# A helical minibinder on a Limnohabitans lipocalin-like protein

The surface covered by the binder was a stretch of β-sheet rich in aspartate and glutamate, with threonines and a few hydrophobic side chains among the acids and a histidine-bearing loop alongside. It belonged to a lipocalin-like domain-containing protein from unclassified Limnohabitans.

Target sequence: MKPSRTWACWITGACLAGLAACSTAPTAAGCAAEDISAEQLVGTWRVTWAGQSMPWTLLLRPHPEHEGSLRGTLMQNPQHFAVAADIEEGEFTMEESHDGQRIAATWLGKLQAGSCGQIITGERQEGSAGQAPQRFEMRSDRLR

Starting binder, 69 residues: GEKEKQMRVLIKRAARLLGEKSPELGEKLAAALKSGDLAAIAAAVAEAKERYPKLMEHVREEIQKVLNQ

Predicted structure:
Amino acid sequence: MKPSRTWACWITGACLAGLAACSTAPTAAGCAAEDISAEQLVGTWRVTWAGQSMPWTLLLRPHPEHEGSLRGTLMQNPQHFAVAADIEEGEFTMEESHDGQRIAATWLGKLQAGSCGQIITGERQEGSAGQAPQRFEMRSDRLR
Amino acid sequence: GEKEKQMRVLIKRAARLLGEKSPELGEKLAAALKSGDLAAIAAAVAEAKERYPKLMEHVREEIQKVLNQ
């Protein structure tokens, strides 16, 4: 618990008032956004973002080298882009690469409350800072 | 709250990206974070900034953007 607060302080040089609380949270019911694990995001997603006329397919699978992370492909034939992603307490990140080496875009989003791990929304950012973010929506194909 | 959760997921990504560049340094940082040892965390971060400045600057920029929301 304290390491993540301390880590943020060292990286950013700024830290809001520390919160010590919350280890006594009530029993979570089923599939609350905060309780969704990376394993539950494995599978196929239908993805759209601002400026795209056709949806893309995202395939996520467990990351072979980083337990609790995801790896996969964002695709719309014939384009296939490598991705890696993380989920923590309902917050989602993904980076997208076009050459397998450099990050071409980063995605930051949230699991939608009440969606039971099936809908993630947020912003996609191309290139370096200063470009306008693009809203995205991802919908799981797993259960309808 | 929400900013803290966003920062935690961004730190998780940073540890993964660092581990892809140097498994040894990634493990060092992950172990330090798990232990809560502030000195070990600071040492691992300083080494990461020295060896992979572009990666760590990218991480810093993402975290700063969350803080400025």

All structures and effects on binding were computed, not measured.

The starting binder laid helix 1 across this surface. Its V9 sat against the sheet, and its K5, R8, K12, R13 and R16 formed salt bridges with target acids. From helix 4, binder H58 and E62 reached target I103 and T106, respectively. Each design was made from the best design so far and compared with it.

## Helix 1 and its supporting helices

The A15L mutation was predicted to boost affinity for the target. Neither alanine nor leucine at this helix 1 position kept a steady contact with the target. Elsewhere, binder R8 came to rest against target E89, and binder E62 lost its hydrogen bond to target T106. Leucine may have improved the binder's internal packing, though the contacts did not establish a cause. A15L was carried forward.

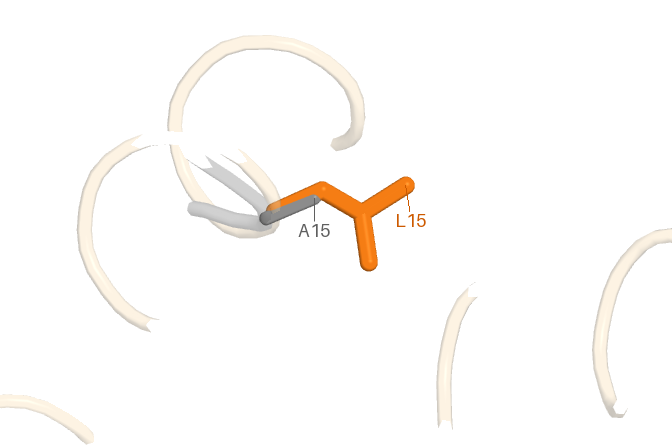
A15L, with the old side chain gray and the new one orange; target residues are blue in close-ups, but none was near enough to draw here. The close-ups each come from a single predicted structure, whose polar contacts are dashed; a bond that most other predictions lack is treated as absent in the text.

With E2Q/R13K/R16K, binding was expected to fall far below that of the best design so far. Binder E2 had formed a salt bridge with target K110, binder R13 with target E95, and binder R16 with target D86 and E95. The variant could not be placed reliably. Lysine retains the charge but lacks arginine's broad hydrogen-bonding group, a plausible cost that could not be separated from E2Q.

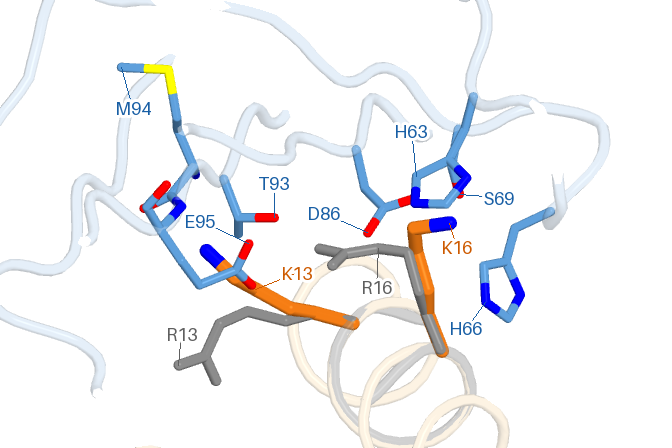
R16K and R13K laid onto the earlier pose, near target H66, D86, T93 and E95.

L15K/L38K/E62Q was classed as affinity-reducing in the prediction. Binder K15 grazed target H66, position 38 stayed off the interface, and position 62 lost its faint contact with target T106. Binder E2 lost its salt bridge to target K110, while binder K5 gained one to target E91 but approached the like-charged K110. Replacing leucines with lysines may have disturbed the helical bundle.

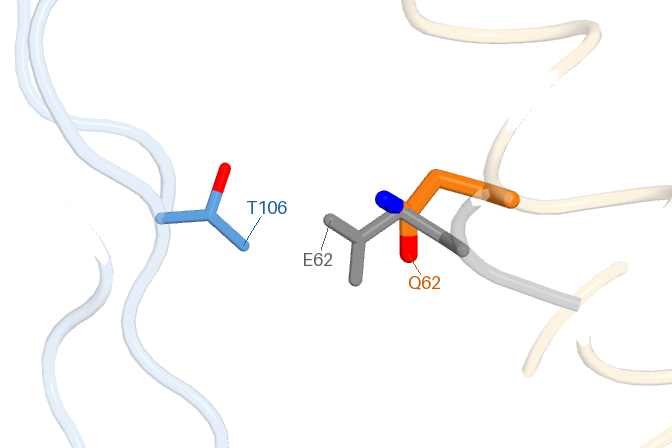
E62Q beside target T106.

For S22D/R51K, the predicted binding outlook was neutral. Neither binder position, 22 in a loop or 51 in helix 3, engaged the target steadily before or after, which fitted the result. The pair was not kept.

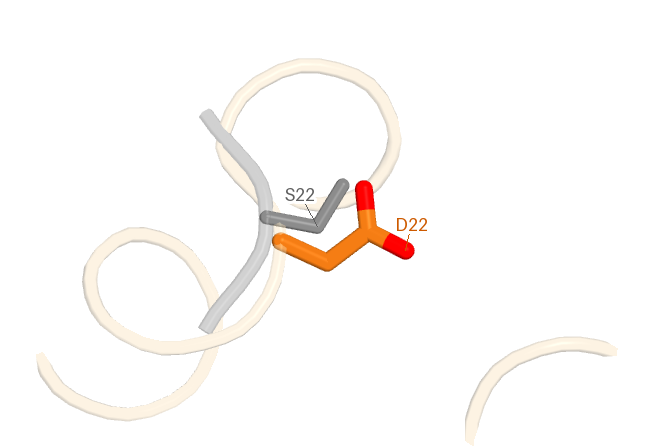
S22D, with no target residue close enough to draw.

## The acidic strands and neighbouring T106

With Q6E/L10I/R16D, predicted binding ranked far below the best design so far. Binder Q6 had rested on target E91, binder L10 had brushed target T93, and binder R16 had paired with target D86 and E95. No dependable pose emerged. New carboxylates at positions facing target acids suggested charge repulsion, although no single mutation was isolated.

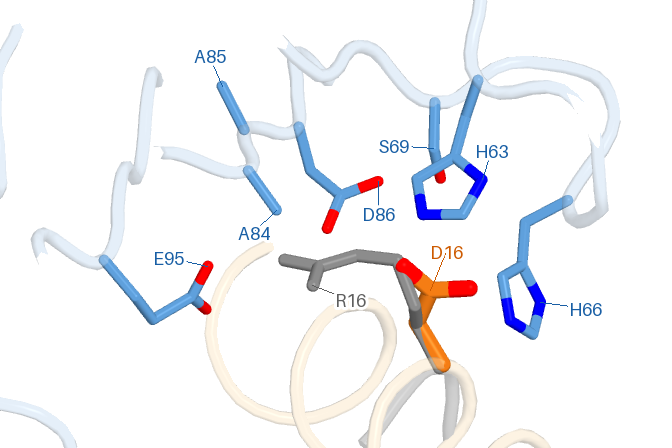
R16D laid onto the earlier pose, near target H66, A84, D86 and E95.

The E62Q mutation alone was predicted to leave affinity about the same. On helix 4, glutamate had only skimmed target T106, whereas glutamine packed against it. The neutral threonine apparently accepted either an acid or an amide, which also pointed to the lysines as the likelier problem in L15K/L38K/E62Q. The A15L design remained the best so far.

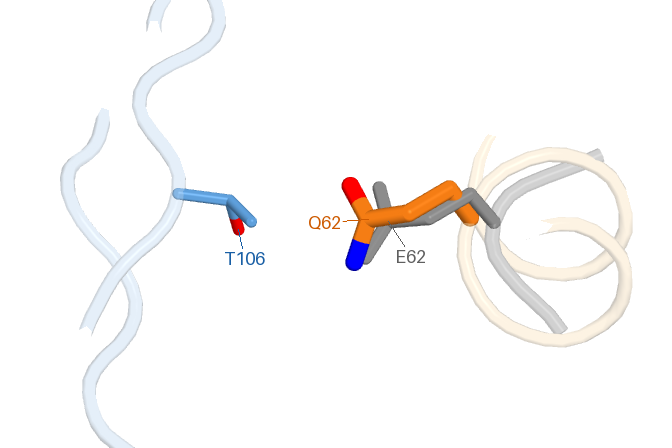
E62Q and the nearby target T106.

For R8M/L17E, binding was expected to decrease sharply. Binder R8 had made a salt bridge with target E89, and binder L17 had lightly touched target E95 and I103. The variant's placement was uncertain. Methionine cannot form that salt bridge, and glutamate would put negative charge near E95, so either mutation could have contributed.

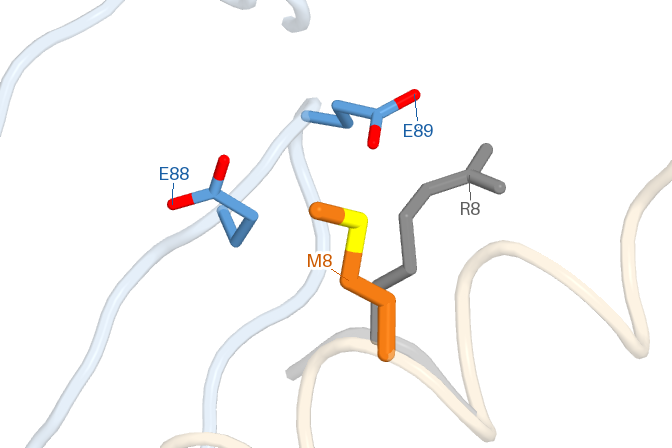
R8M laid onto the earlier pose, beside target E88 and E89.

The prediction classed K5Y/V9K/K12W as strongly affinity-reducing. Binder K5 had lain against target E89 and E91, and binder V9 had nestled among target D86, I87, E88, E91 and T93. Binder K12 had paired with target E88 and hydrogen-bonded to the backbone of target G68 and I87. No reliable complex was obtained. Lysine probably fitted poorly in valine's compact site, and tryptophan could hardly reproduce the bonding of K12's ammonium group.

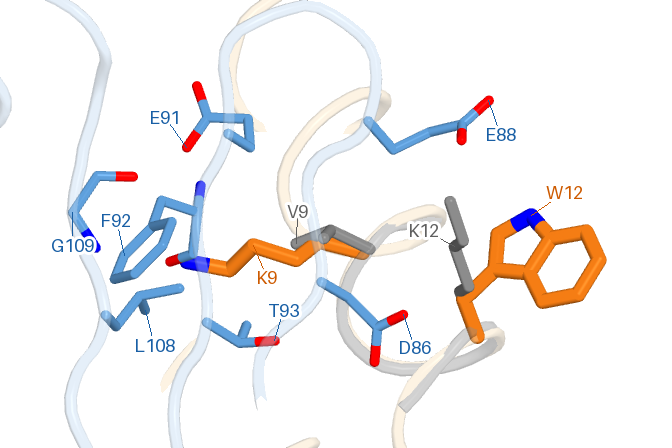
V9K and K12W laid onto the earlier pose, among target D86, E88, E91 and T93.

Q6R/K12Q/R16Y had a strongly negative predicted binding outlook. It removed the charges through which binder K12 had held target E88 and binder R16 had held target D86 and E95, and the pose became unreliable. Arginine at binder position 6 might have suited the adjacent target E91, but any such benefit appeared to be outweighed.

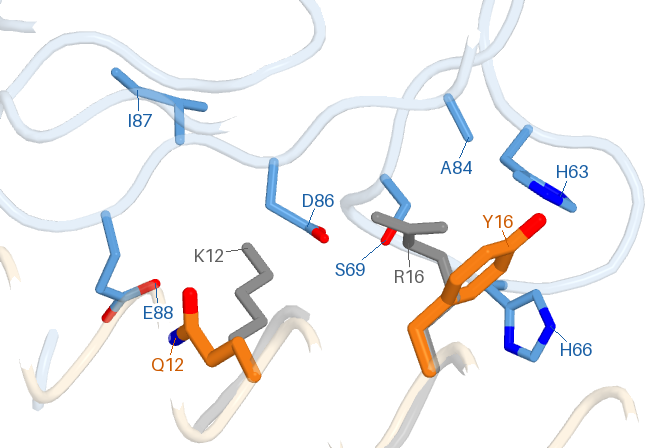
R16Y and K12Q laid onto the earlier pose, near target H66, D86, I87 and E88.

With K54E/E62Q, predicted binding ranked above the best design so far. The pose shifted, binder Q62 settled against target T106, and binder E20 no longer leaned on target H66. Binder position 54, also in helix 4, had no lasting target contact in either form. Since E62Q alone had been neutral, the gain probably needed K54E, by itself or in combination, for reasons the contacts did not show. Both mutations were carried forward with A15L.

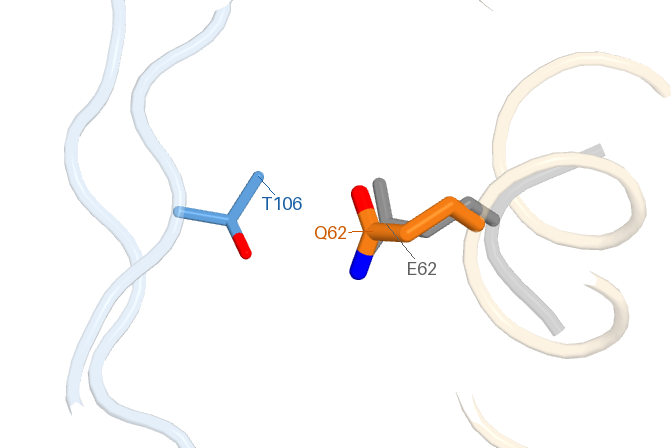
E62Q next to target T106.

## The rim and the patch around target E95

The Q6H/R8L/L33W mutations were predicted to compromise affinity severely. In a shifted pose, binder H6 kept the contact with target E91 and added a hydrogen bond. Binder L8, however, only grazed target E88 and E89, where arginine had formed a salt bridge to E89. Losing that bridge was a plausible cost, as in R8M/L17E, though the bulky binder W33, off the interface, might also have strained the fold.

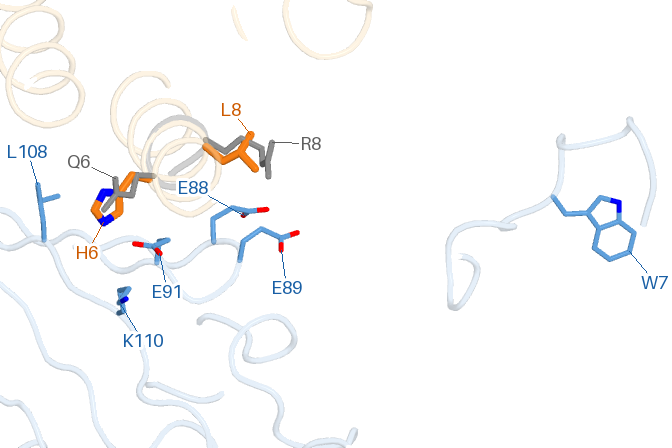
Q6H and R8L with target E88, E89, E91 and K110.

With L17V/E20K/L33M, binding was expected to drop far below the best design so far. Binder L17 had rested on target E95, while binder E20 had made a hydrogen bond to target H63 and a salt bridge to target R71. Binder L33 had lain outside the interface. The new contacts could not be trusted, but reversing the charge beside R71 was a reasonable suspect.

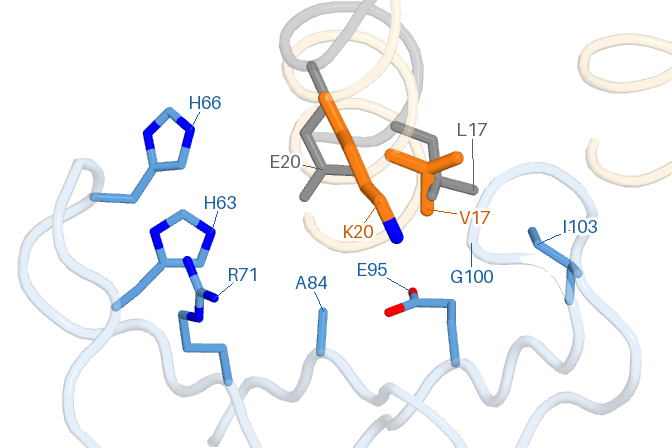
E20K and L17V near target H63, H66, R71, E95 and I103.

R8A/R16Y/H58F was computed to be strongly affinity-reducing. Binder R8 had paired with target E89, binder R16 with target D86 and E95, and binder H58 had leaned on target I103. The variant found no convincing position on the target. Removing these arginines from an acidic interface was the likeliest explanation, leaving the effect of H58F unknown.

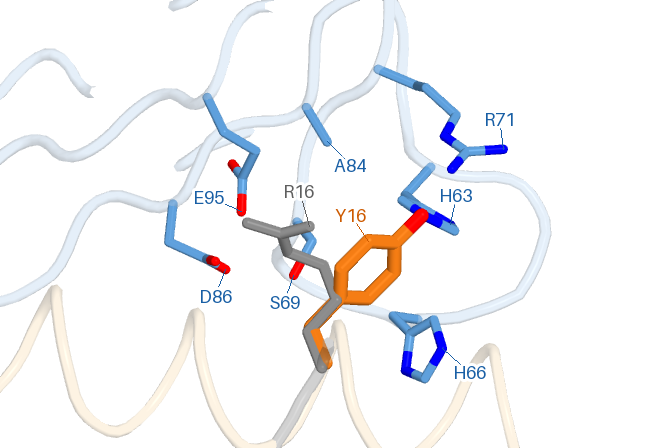
R16Y laid onto the earlier pose, among target H66, A84, D86 and E95.

For E20W alone, the predicted binding outlook was strongly negative. Tryptophan replaced the carboxylate that had bonded to target H63 and R71, and the binder could no longer be placed with confidence. This single change showed that position 20 mattered to the prediction, whether through the lost polar bonds, the added bulk or both.

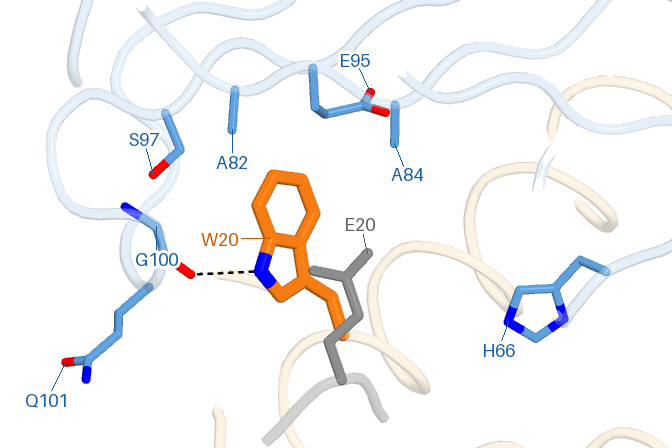
E20W near target H66, A82, A84, E95 and S97.

With K5R/L10V, modelled binding ranked below the best design so far. Binder R5 kept lysine's contacts with target E89 and E91 and added a salt bridge to E91, while binder position 10 traded a faint contact with target T93 for one with L108. The pose moved, bringing binder E61 against target S128 and binder K65 into a salt bridge with target E123. These added contacts did not explain the decline; the shifted pose may have fitted less well overall.

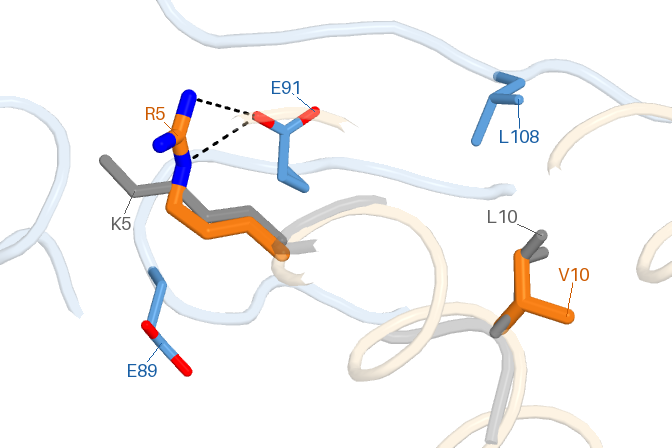
K5R and L10V, with the old binder laid onto the new pose, near target E89, E91 and L108.

The Q62E/V66I mutations were predicted to weaken affinity. Binder E62 stayed against target T106 and regained a hydrogen bond to it, and binder I66 skimmed target L108 much as valine had. Binder R13 and E20 also gained contacts with target T106 and H66, respectively. Nothing in these changes accounted for the loss, and neither mutation could be singled out.

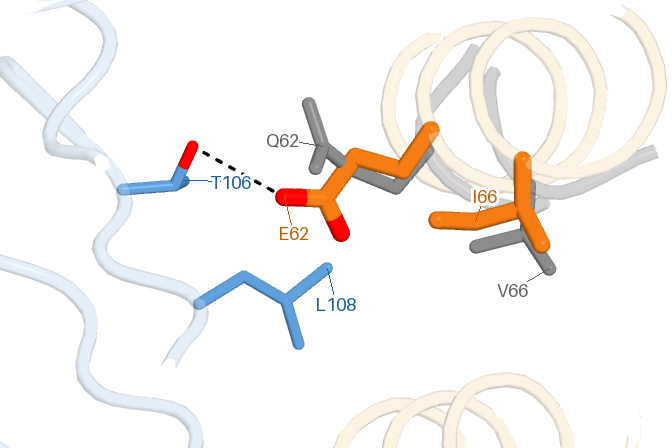
Q62E and V66I beside target T106 and L108.

For K5R/R13H, a large decrease in binding was expected. Binder R5 again paired with target E91, and binder H58 gained a hydrogen bond to target T106. Binder H13 still touched target T93 but offered E95 a hydrogen bond in place of arginine's salt bridge. A shorter, mostly neutral histidine probably served this acid less well, though K5R had now appeared twice in lower-ranked designs and could have shared the cost.

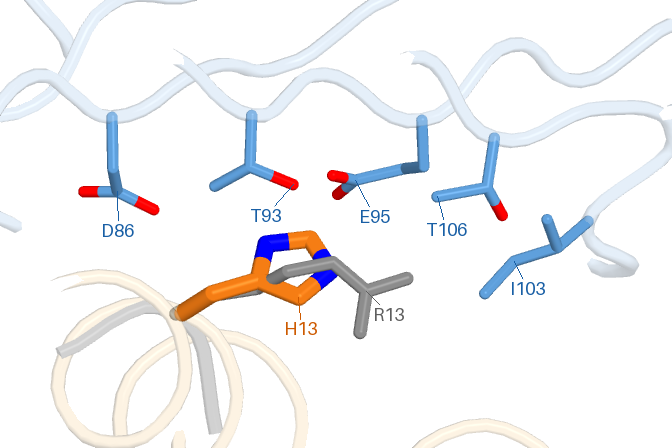
R13H with target D86, T93, E95 and T106.

L17Y alone was classed as strongly affinity-reducing in the prediction. Leucine had lain against target E95, and tyrosine reached both E95 and I103. The wider contact did not explain the result. One possibility was that the rigid ring crowded the area where binder R13 and R16 met target E95.

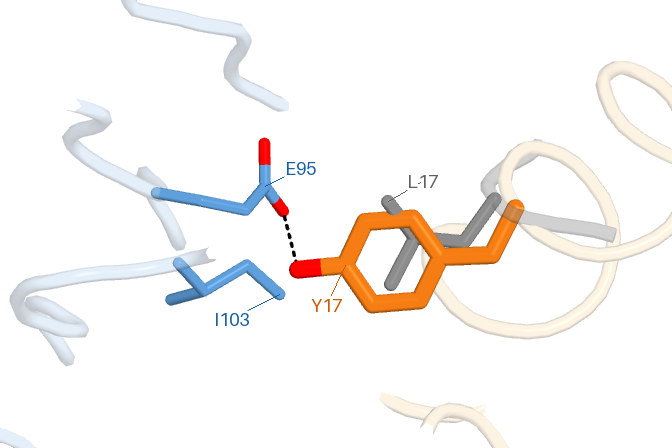
L17Y beside target E95 and I103.

## Helices 2 and 3, behind the contact face

P23K/A42K/R51K had a positive predicted binding outlook. None of these binder positions held a steady target contact before or after, although binder R13 now packed against target E95 as well as pairing with it. Added positive charge may have complemented the acidic surface from a distance, or replacing proline may have altered helix 2. R51K had earlier been part of a neutral pair, but no mutation here was isolated. All three were kept.

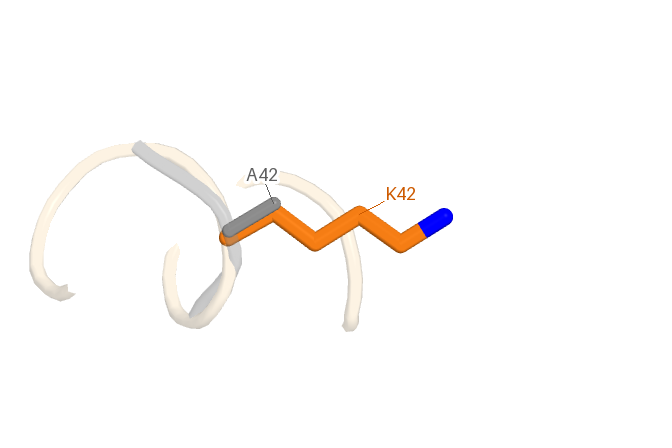
A42K, with no target residue near enough to draw.

## The whole interface

The best design overall carried A15L/P23K/A42K/R51K/K54E/E62Q. Its predicted binding ranked far above the start, and its interface was modelled with confidence.

Final binder: GEKEKQMRVLIKRALRLLGEKSKELGEKLAAALKSGDLAAIKAAVAEAKEKYPELMEHVREQIQKVLNQ

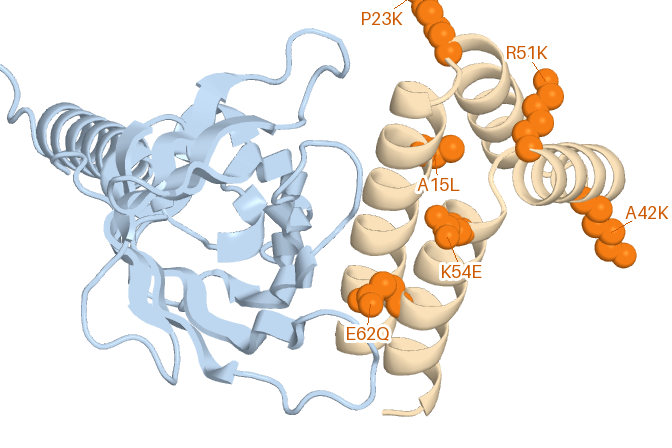
The final complex, with the target pale blue, the binder pale orange and the side chains that differ from the start as orange spheres.

The predictions favored a basic helix lying across the target's acidic strands, with a compact hydrophobic residue, V9, against the sheet. Around it they favored binder R8 for target E89, binder K12 for target E88 and the nearby backbone, binder R13 for target E95, and binder R16 for target D86 and E95. These positions were only changed in combinations, so their individual weights remained uncertain. Single mutations gave firmer support for leucine over tyrosine at binder position 17, and for glutamate over tryptophan at position 20, near target H63. At the edges, the final design retained binder E2 against target K110, binder K5 and Q6 against target E91, and binder H58 against target I103.

The predictions disfavored designs that removed or shortened the basic side chains of the contact face, placed acids opposite target acids, or put large aromatics at binder positions 12, 16, 17 or 20. Extra contacts alone were no guide to a better result. What they favored was keeping the contact face of helix 1 intact while adjusting the residues behind and around it.